Antibody Fv design against a Rhizobiaceae DUF1289 domain-containing protein

The site on this DUF1289 domain-containing protein posed a problem of mixed chemistry. Its helices and loops placed arginines and lysines among acidic residues and small nonpolar patches, so an antibody had to complement both signs of charge while paying to strip water from any polar group it buried. All structures and binding effects described here were computed, and none was checked by experiment.

Target sequence: MHASKILSPCSGVCTIAGEDTPFAGHCIGCGRSLDEIGDWRDLDNDARAKIMSTLPGRLRRAGFAVPNILKEAIAP

Starting Fv: VH: QVQLQQSRAELARPGASVKMSCKASGYVDADTEIQWVKQRPGQALEWIGYINLQIGYSKNNQKFKDKATLTADKSSSTAYMQLSSLTSDDSAVYYCARDYEQGEYWGQGTTLTVSS VL: DIVLTQSPAILSVTPGDSVSLSCRASQSILGDLHWYQQRSHESPRLLITYARKLMSGIPSRFSGNGSGTDFTLNINSVETEDFGMYFCQQERNHTTTFGGGTKLEIK

Computed backbone of the complex, before any changes:
């Protein structure tokens, strides 16, 4: 088994929605929660990929754009 | 036109297993997830889990980990839920649901009756 | 596990009344709280997502507020089609819990 690059849905700049907003505690760019962002390094890439597959739906429901790079990252 | 069509009502005996289906019609892509929800008569909604229809990733509520098995057939855009070791507590209506665009869509429900 | 407690369990009102339904979370879920309506013999319908975002096609007499642990669904001037069950749902970290529900019934 060889080491894999850490998967990330983020472009390196995260903006967390404020507590008085609809998407509070989530990154408005990638959709991850603060808990998920904080735990990200401790996950393996299989767990990361499963979470990434859920992010487009979160973003759409919250009214944010789904970046094409995220859609491509979860494509089979 | 996005729709979810669920399989017909099931009647089963205690200890048996049943497999019910939820067919997605309309647009399906790599992030399409099917949620499964249980509702006993007059009771609250209870989340069972979800499955991604194309990739097959799933997550179950811990309560249903040994009760419900979620699978998907991407060629037919159909999600399946198998319930095992049935008891009367499994008698309920089971719904599937999905998001599409800014909307949320629900199947009509499948009623399971478990009786001896 | 996060527990959602809805109150009251039953709310009896006359059409035209304005009402508030409560949902309390056992721990902070920030804004990850959603509201559903279920009329008799129907599938649930999402009314409000992320505590306060009204879904398309839902009448403006419905509104939501709250964050953290205390959330409220408001119905201004209840109409006859509004009677039924109301559930709150949390989905923090893509893990879902529903509240026990509030039955809105005609007085």
């Amino acid at each position: 088994m060889h080491a894999s690059k850490i998967l990330s849905p983020c472009s390196g700049v995260c903006t967390i929605a404020g507590e008085d907003t609809p998407f509070a505690g989530h990154c408005i760019g990638c959709g991850r929660s603060l808990d998920e962002i904080g735990d990200w390094r401790d996950l393996d890439n299989d767990a990361r990929a499963k979470i990434m597959s859920t992010l487009p739906g979160r973003l759409r429901r919250a009214g944010f754009a789904v970046p094409n790079i995220l859609k491509e990252a979860i494509a089979p | 036109q996005v729709q979810l069509q669920q399989s017909r009502a099931e009647l089963a005996r205690p200890g048996a297993s049943v497999k019910m289906s939820c067919k997605a019609s309309g647009y399906v892509d790599a992030d399409t997830e099917i949620q499964w929800v249980k509702q006993r008569p007059g009771q609250a909604l209870e989340w069972i889990g979800y499955i991604n229809l194309q990739i097959g990733y799933s997550k179950n509520n811990q309560k249903f980990k040994d009760k419900a098995t979620l699978t998907a057939d991407k060629s037919s855009s159909t999600a399946y839920m198998q319930l095992s070791s049935l008891t009367s507590d499994d008698s309920a209506v089971y719904y599937c649901a999905r998001d599409y665009e800014q909307g949320e869509y629900w199947g009509q429900g499948t009623t399971l009756t478990v009786s001896s | 596990d996060i527990v959602l407690t809805q109150s009251p369990a039953i709310l009896s009102v006359t059409p035209g009344d304005s009402v508030s339904l409560s949902c309390r979370a056992s721990q902070s879920i920030l804004g990850d709280l959603h509201w559903y309506q279920q009329r008799s013999h129907e599938s649930p319908r999402l009314l409000i997502t992320y505590a306060r975002k009204l879904m398309s096609g839902i009448p403006s007499r419905f509104s939501g507020n709250g964050s953290g642990t205390d959330f409220t669904l408001n119905i201004n001037s209840v109409e006859t089609e509004d009677f039924g069950m109301y559930f709150c749902q949390q989905e923090r970290n893509h893990t879902t819990t529903f509240g026990g529900g509030t039955k809105l019934e005609i007085k």

Numbering ran sequentially along each chain rather than by an antibody scheme. Antibody residues are marked heavy or light. Each candidate was compared with the baseline, the best design up to that point.

Candidate 1. Light Gly31Pro + light Thr49Leu was strongly disfavored by the calculation. Light Gly31 in CDR-L1 had grazed target Ala24, and the framework residue light Thr49 had rested against target Arg61. No reliable pose emerged, so a stiffened loop or crowding near the arginine could only be suspected.

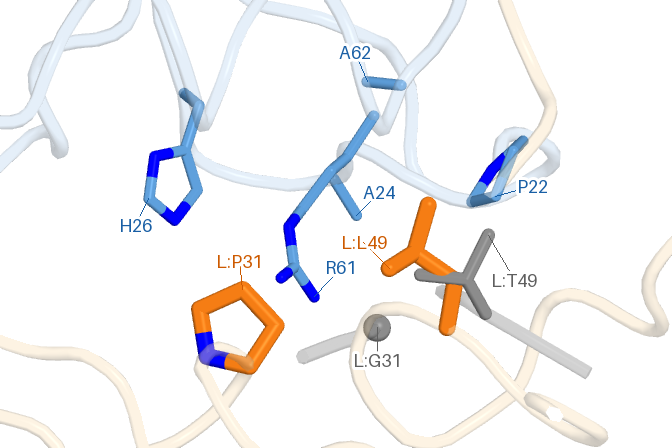
Light Thr49Leu and light Gly31Pro near target Ala24 and Arg61, with old side chains gray, new ones orange and target residues blue. Each close-up shows one of several predicted models, with close polar atoms joined by dashes; a bond that most other predictions lack is treated as absent in the text.

Candidate 2. Heavy Asp31Tyr + light Arg92Ser was predicted to bind worse. Heavy Asp31 in CDR-H1 had formed a salt bridge with target Arg60, and light Arg92 in CDR-L3 with target Asp35. Neutral replacements could not supply those charge pairs, a plausible cause, although the candidate's placement was uncertain.

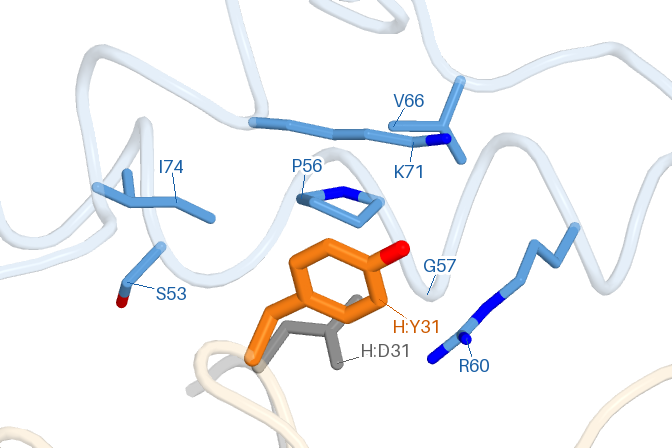
Heavy Asp31Tyr with target Pro56, Arg60 and Lys71.

Candidate 3. With heavy Tyr100Asp + light Lys53Arg, the modelled interaction got stronger, and this became the baseline. Light Lys53 in CDR-L2 had only packed against target Ala62, whereas arginine also reached target Gly63 and hydrogen-bonded to the backbone of target Arg61. In CDR-H3, heavy Tyr100 had lacked a steady contact, while aspartate just reached target Arg60, and heavy Asp99 switched its salt bridge from target Arg61 to Arg60. The new hydrogen bond or the added negative charge could have helped.

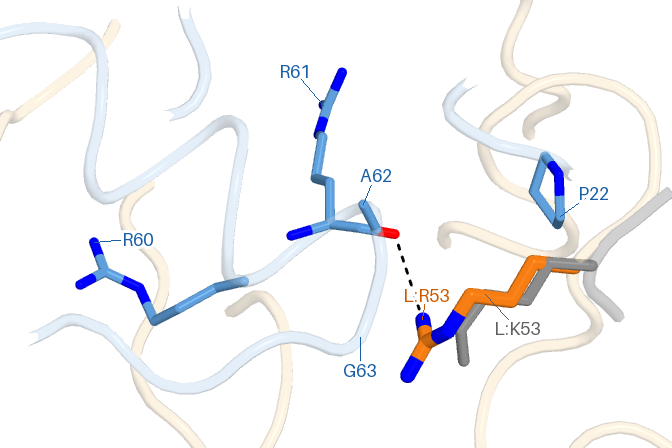
Light Lys53Arg with target Arg61, Ala62 and Gly63.

Candidate 4. The predicted effect of heavy Asp100Glu + light Thr49Phe was strongly negative. In the baseline, light Thr49 both packed against target Arg61 and hydrogen-bonded to its backbone. Phenylalanine offered bulk and no hydroxyl, but without a trustworthy pose its role could not be separated from that of the longer heavy-chain acid.

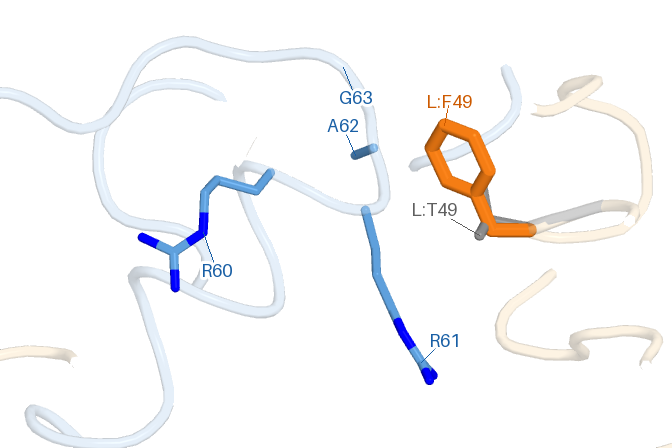
Light Thr49Phe, overlaid on the earlier design's pose, with target Arg60 and Arg61.

Candidate 5. Heavy Gln102Glu + light Arg52Lys left predicted binding about the same, and the baseline stayed. Heavy position 102 made no steady contact in either form. Light Arg52 had hydrogen-bonded to the backbone of target Asp20 and packed against target Thr21. Lysine kept the charge but neither contact, suggesting that these contacts were dispensable.

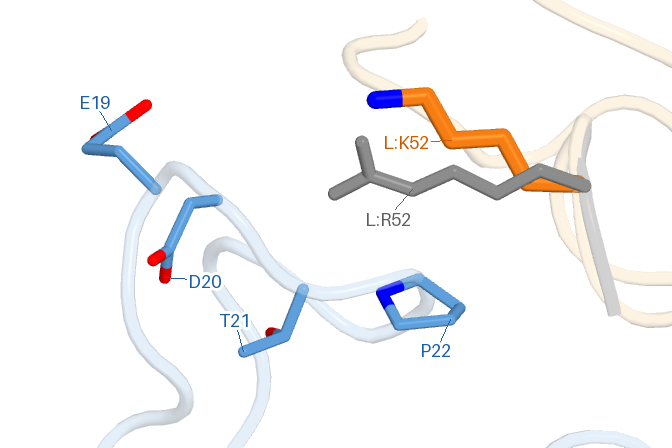
Light Arg52Lys with target Asp20 and Thr21.

Candidate 6. Heavy Tyr57Val + light Leu30Arg was favored by the calculation and was carried forward. In CDR-H2, valine kept the tyrosine's contact with target Ala49 and added target Lys50. Light Leu30 had only skimmed target Ala24 and Gly25, while arginine packed against Gly25 and formed a salt bridge with target Glu19. Heavy Asp31 also gained a salt bridge to target Lys71. Better charge pairing was a likely contributor, though neither mutation was tried alone.

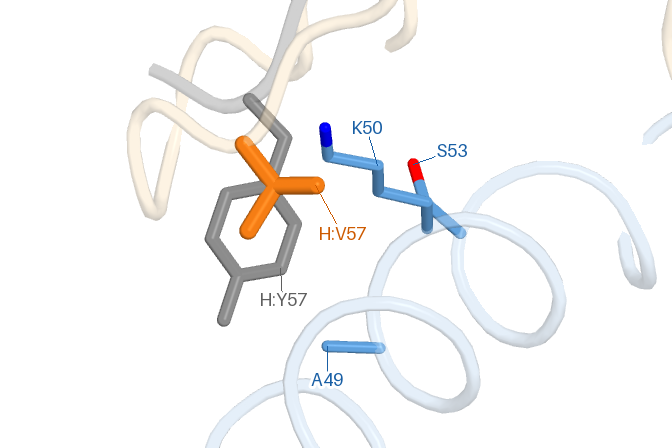
Heavy Tyr57Val with target Ala49 and Lys50.

Candidate 7. For heavy Asp100Glu + light Arg52Tyr, the modelled interaction got weaker. The longer acid still only grazed target Arg60, and tyrosine lost light Arg52's hold on target Asp20, Thr21 and Pro22. Lysine had lost its contacts there without evident cost, so the missing positive charge or the heavy-chain mutation may have mattered more.

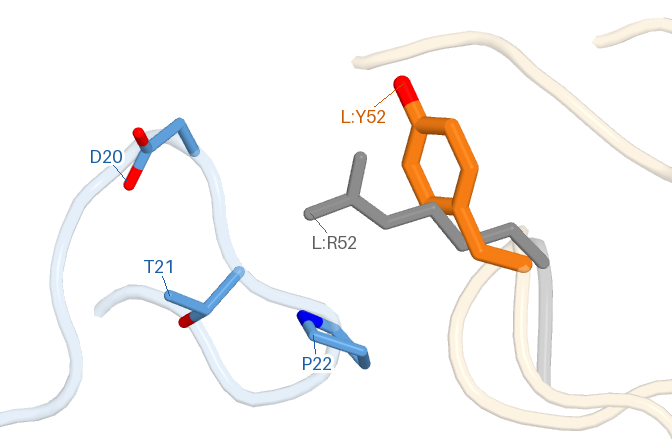
Light Arg52Tyr with target Asp20, Thr21 and Pro22.

Candidate 8. Heavy Asp100Tyr + light Arg30Ser was predicted to bind much worse. Serine merely brushed target Ala24, giving up the salt bridge to target Glu19, and heavy Asp31 lost its pairing with target Lys71. Tyrosine, like aspartate, made only marginal contact with target Arg60. The lost charge pairs probably counted, although the acid at heavy position 100 disappeared at the same time.

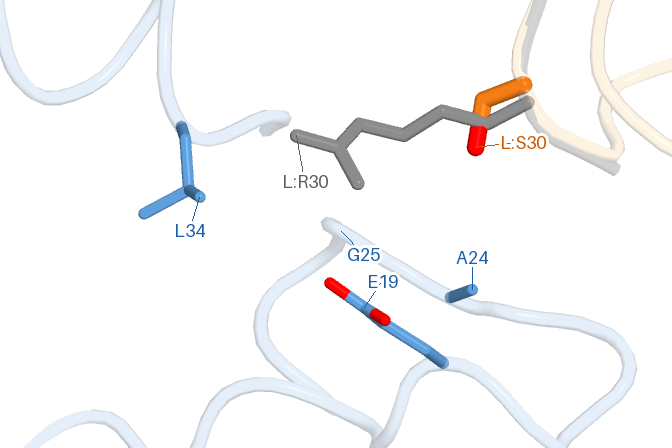
Light Arg30Ser with target Glu19, Ala24 and Gly25.

Candidate 9. The calculation strongly disfavored heavy Asp100Thr + light Tyr50Ile. Light Tyr50 in CDR-L2 had lain against target Pro22, Phe23, Arg61 and Ala62, a broad patch that isoleucine would be expected to cover poorly. Threonine also removed a charge near target Arg60. No dependable pose was available to check either explanation.

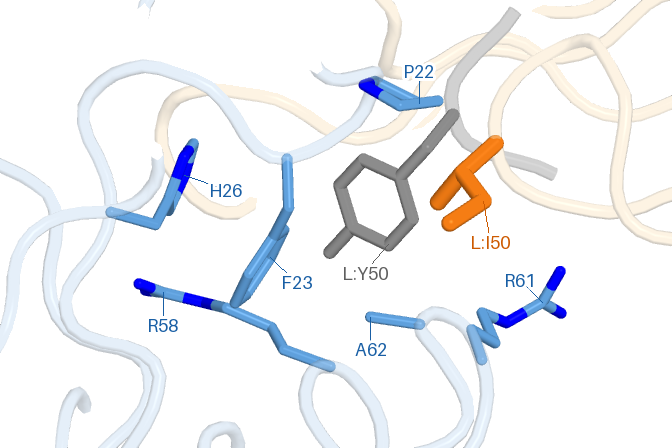
Light Tyr50Ile with target Pro22, Phe23, Arg61 and Ala62.

Candidate 10. Heavy Gln102Glu + light Arg53Lys had a large negative predicted effect. The candidate could not be placed reliably. Since the same heavy mutation had been tolerated in candidate 5, suspicion fell on the loss of light Arg53, which had hydrogen-bonded to the backbone of target Arg61 and packed against target Ala62 and Gly63. Positive charge alone seemed insufficient there.

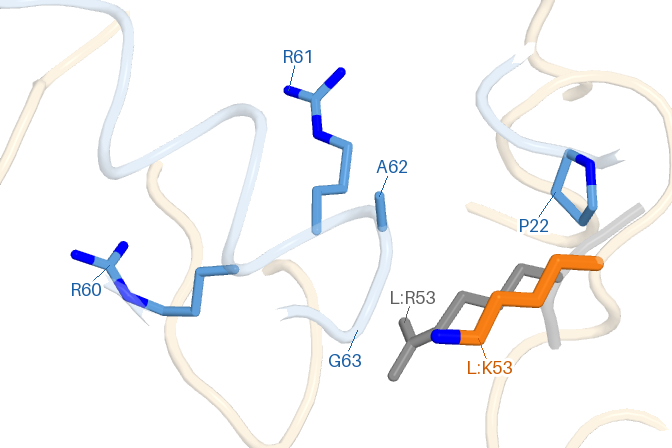
Light Arg53Lys with target Arg61, Ala62 and Gly63.

Candidate 11. With heavy Asp99His + light His94Tyr, predicted binding was worse. Histidine replaced heavy Asp99's salt bridge to target Arg60 with a backbone hydrogen bond and packing against target Arg60 and Arg61. Tyrosine in CDR-L3 kept the contact with target Ile51 and added target Glu36. The extra packing apparently did not make up for the lost charge pair, though the tyrosine may also have carried a cost.

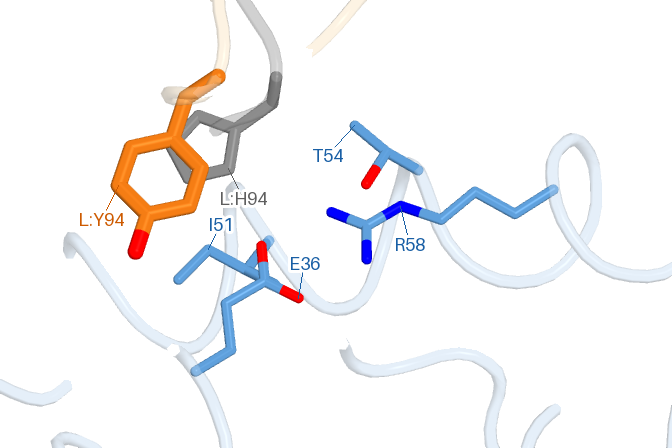
Light His94Tyr with target Glu36 and Ile51.

Candidate 12. Heavy Glu33Val was predicted to bind better and became the baseline. This CDR-H1 glutamate had hydrogen-bonded to target Ser53 and packed against target Thr54, whereas valine simply packed against Ser53. The gain came despite the lost hydrogen bond, perhaps because a carboxylate with no positive partner had been costly to desolvate.

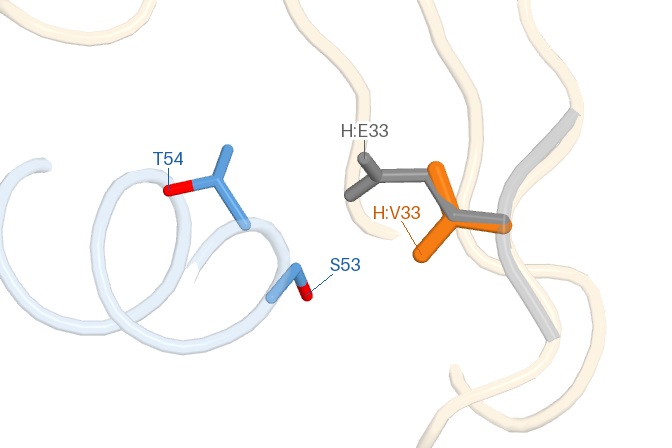
Heavy Glu33Val with target Ser53 and Thr54.

Candidate 13. Heavy Ser58Glu + light His94Ile was essentially neutral in the calculation and was not kept. Glutamate, like serine, only grazed target Lys50 and formed no salt bridge. Isoleucine preserved histidine's packing against target Ile51 and Thr54, suggesting that this position did not require an imidazole.

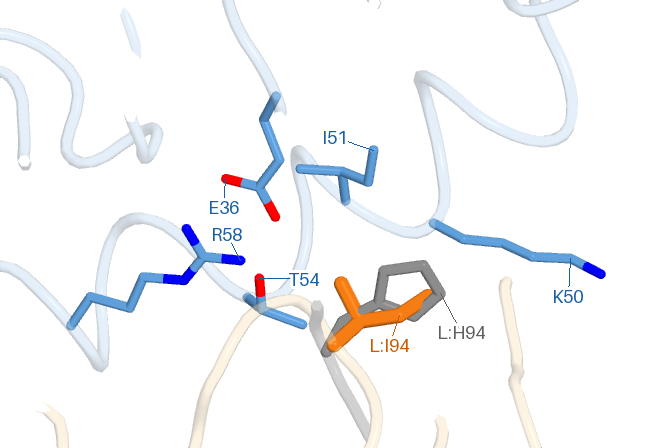
Light His94Ile with target Ile51 and Thr54.

Candidate 14. Heavy Glu104Gly + light Asp32His made the modelled interaction much weaker. Glycine removed the CDR-H3 glutamate's salt bridge to target Arg61, and heavy Asp99 shifted to that arginine, abandoning target Arg60. Histidine in CDR-L1 still packed against target His26 but lost the aspartate's hydrogen bond to it. Either loss could have contributed, and the shift suggested that each arginine needed its own acid.

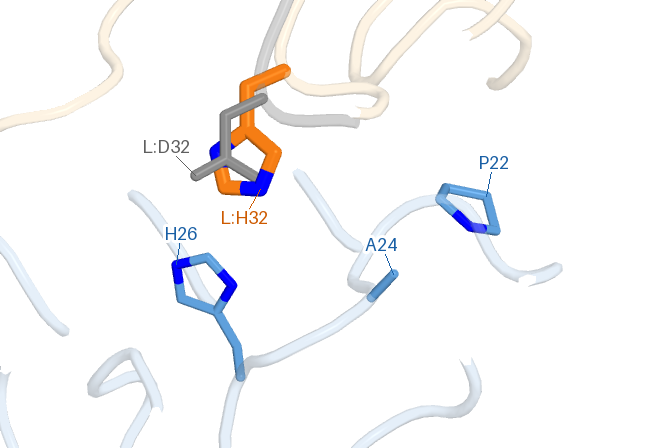
Light Asp32His with target Pro22, Ala24 and His26.

Candidate 15. The predicted effect of heavy Asp31Leu was negative. Leucine packed against target Pro56, Leu70, Lys71 and Ile74, but gave up the aspartate's salt bridges to target Arg60 and Lys71. As a lone mutation, it indicated that charge pairing here was worth more than wider hydrophobic contact.

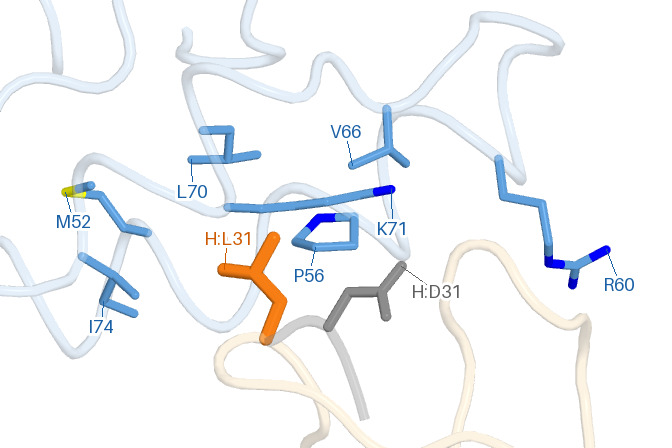
Heavy Asp31Leu with target Pro56, Arg60, Leu70, Lys71 and Ile74.

Candidate 16. Heavy Tyr50Lys + light Thr49Asp was strongly disfavored by the calculation. Heavy Tyr50 in CDR-H2 had hydrogen-bonded to the backbone of target Lys50 and packed against target Thr54, while light Thr49 had held target Arg61. Both new charges may have been awkward to bury, even the acid beside an arginine, but the pose was too uncertain to tell.

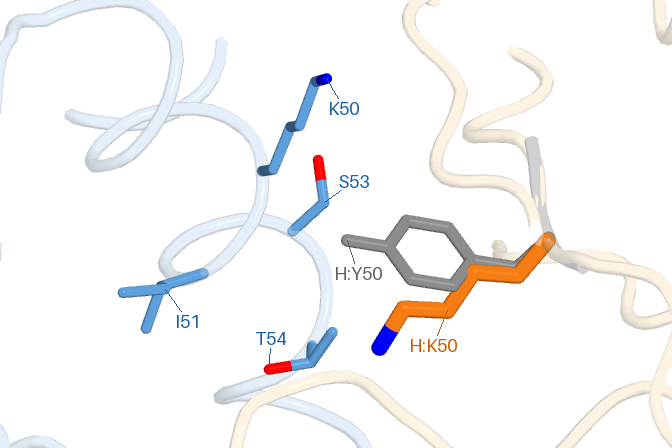
Heavy Tyr50Lys, overlaid on the earlier design's pose, with target Lys50 and Thr54.

Candidate 17. Heavy Asn52Glu + light Tyr50Ser was predicted to bind far worse. Heavy Asn52 had hydrogen-bonded to target Ser53, and light Tyr50 had supplemented its broad packing with a hydrogen bond to the backbone of target Arg58. No convincing pose resulted. As in candidate 9, losing the ring was a plausible cause, but a second mutation clouded the comparison.

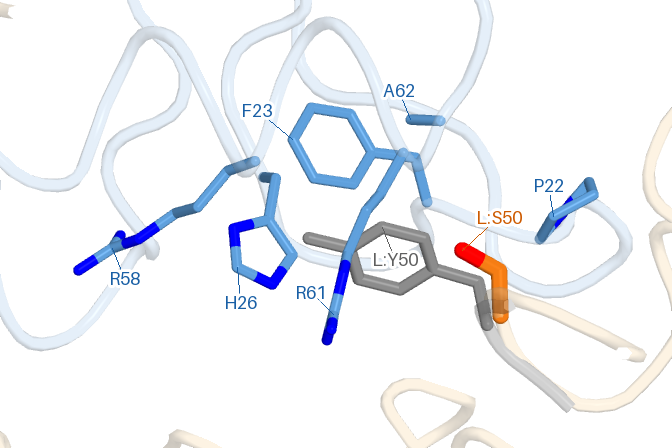
Light Tyr50Ser, overlaid on the earlier design's pose, with target Pro22, Phe23, Arg58 and Arg61.

Candidate 18. With light Thr49Gln, the modelled interaction got weaker. Glutamine still packed against target Arg61 but lost the hydrogen bond to its backbone. Together with the leucine, phenylalanine and aspartate candidates, this suggested a need for a compact side chain with a well-placed hydroxyl.

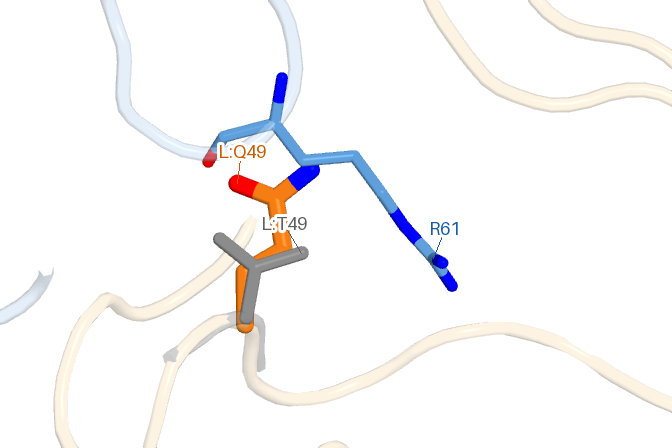
Light Thr49Gln with target Arg61.

The best design was candidate 12, carrying heavy Glu33Val + heavy Tyr57Val + heavy Tyr100Asp + light Leu30Arg + light Lys53Arg. It was predicted to bind far better than the start, and its interface was modelled with confidence.

Final Fv: VH: QVQLQQSRAELARPGASVKMSCKASGYVDADTVIQWVKQRPGQALEWIGYINLQIGVSKNNQKFKDKATLTADKSSSTAYMQLSSLTSDDSAVYYCARDDEQGEYWGQGTTLTVSS VL: DIVLTQSPAILSVTPGDSVSLSCRASQSIRGDLHWYQQRSHESPRLLITYARRLMSGIPSRFSGNGSGTDFTLNINSVETEDFGMYFCQQERNHTTTFGGGTKLEIK

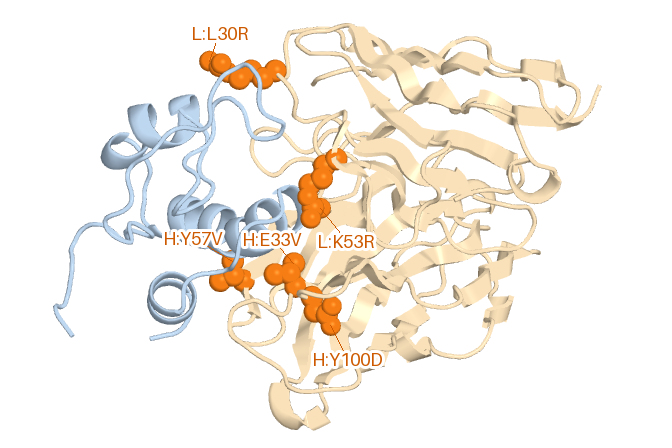
The final complex, with the target pale blue, the antibody pale orange and side chains differing from the start as orange spheres.

The predictions favored an interface centered on target Arg61. Heavy Glu104 and light Glu91 paired with its charge, light His34, Tyr36 and Gln89 hydrogen-bonded to it, and light Thr49 and Arg53 engaged its backbone, with the ring of light Tyr50 packed alongside. Around this core, the models favored acids at heavy 31 and 99 for target Arg60 and Lys71, arginines at light 30 and 92 for target Glu19 and Asp35, and a hydrogen-bonding aspartate at light 32 for target His26. Against the target helix spanning Ala49 to Thr54, they favored valine at heavy 33 and accommodated it at heavy 57, beside heavy Tyr50 and Asn52.

Only the preferences at heavy 31, heavy 33 and light 49 were isolated by single mutations, so the rest remained less certain. The calculations argued against trading salt bridges for packing, leaving an unpaired acid against target Ser53, enlarging light Thr49, shrinking light Tyr50, or treating lysine as a substitute for light Arg53.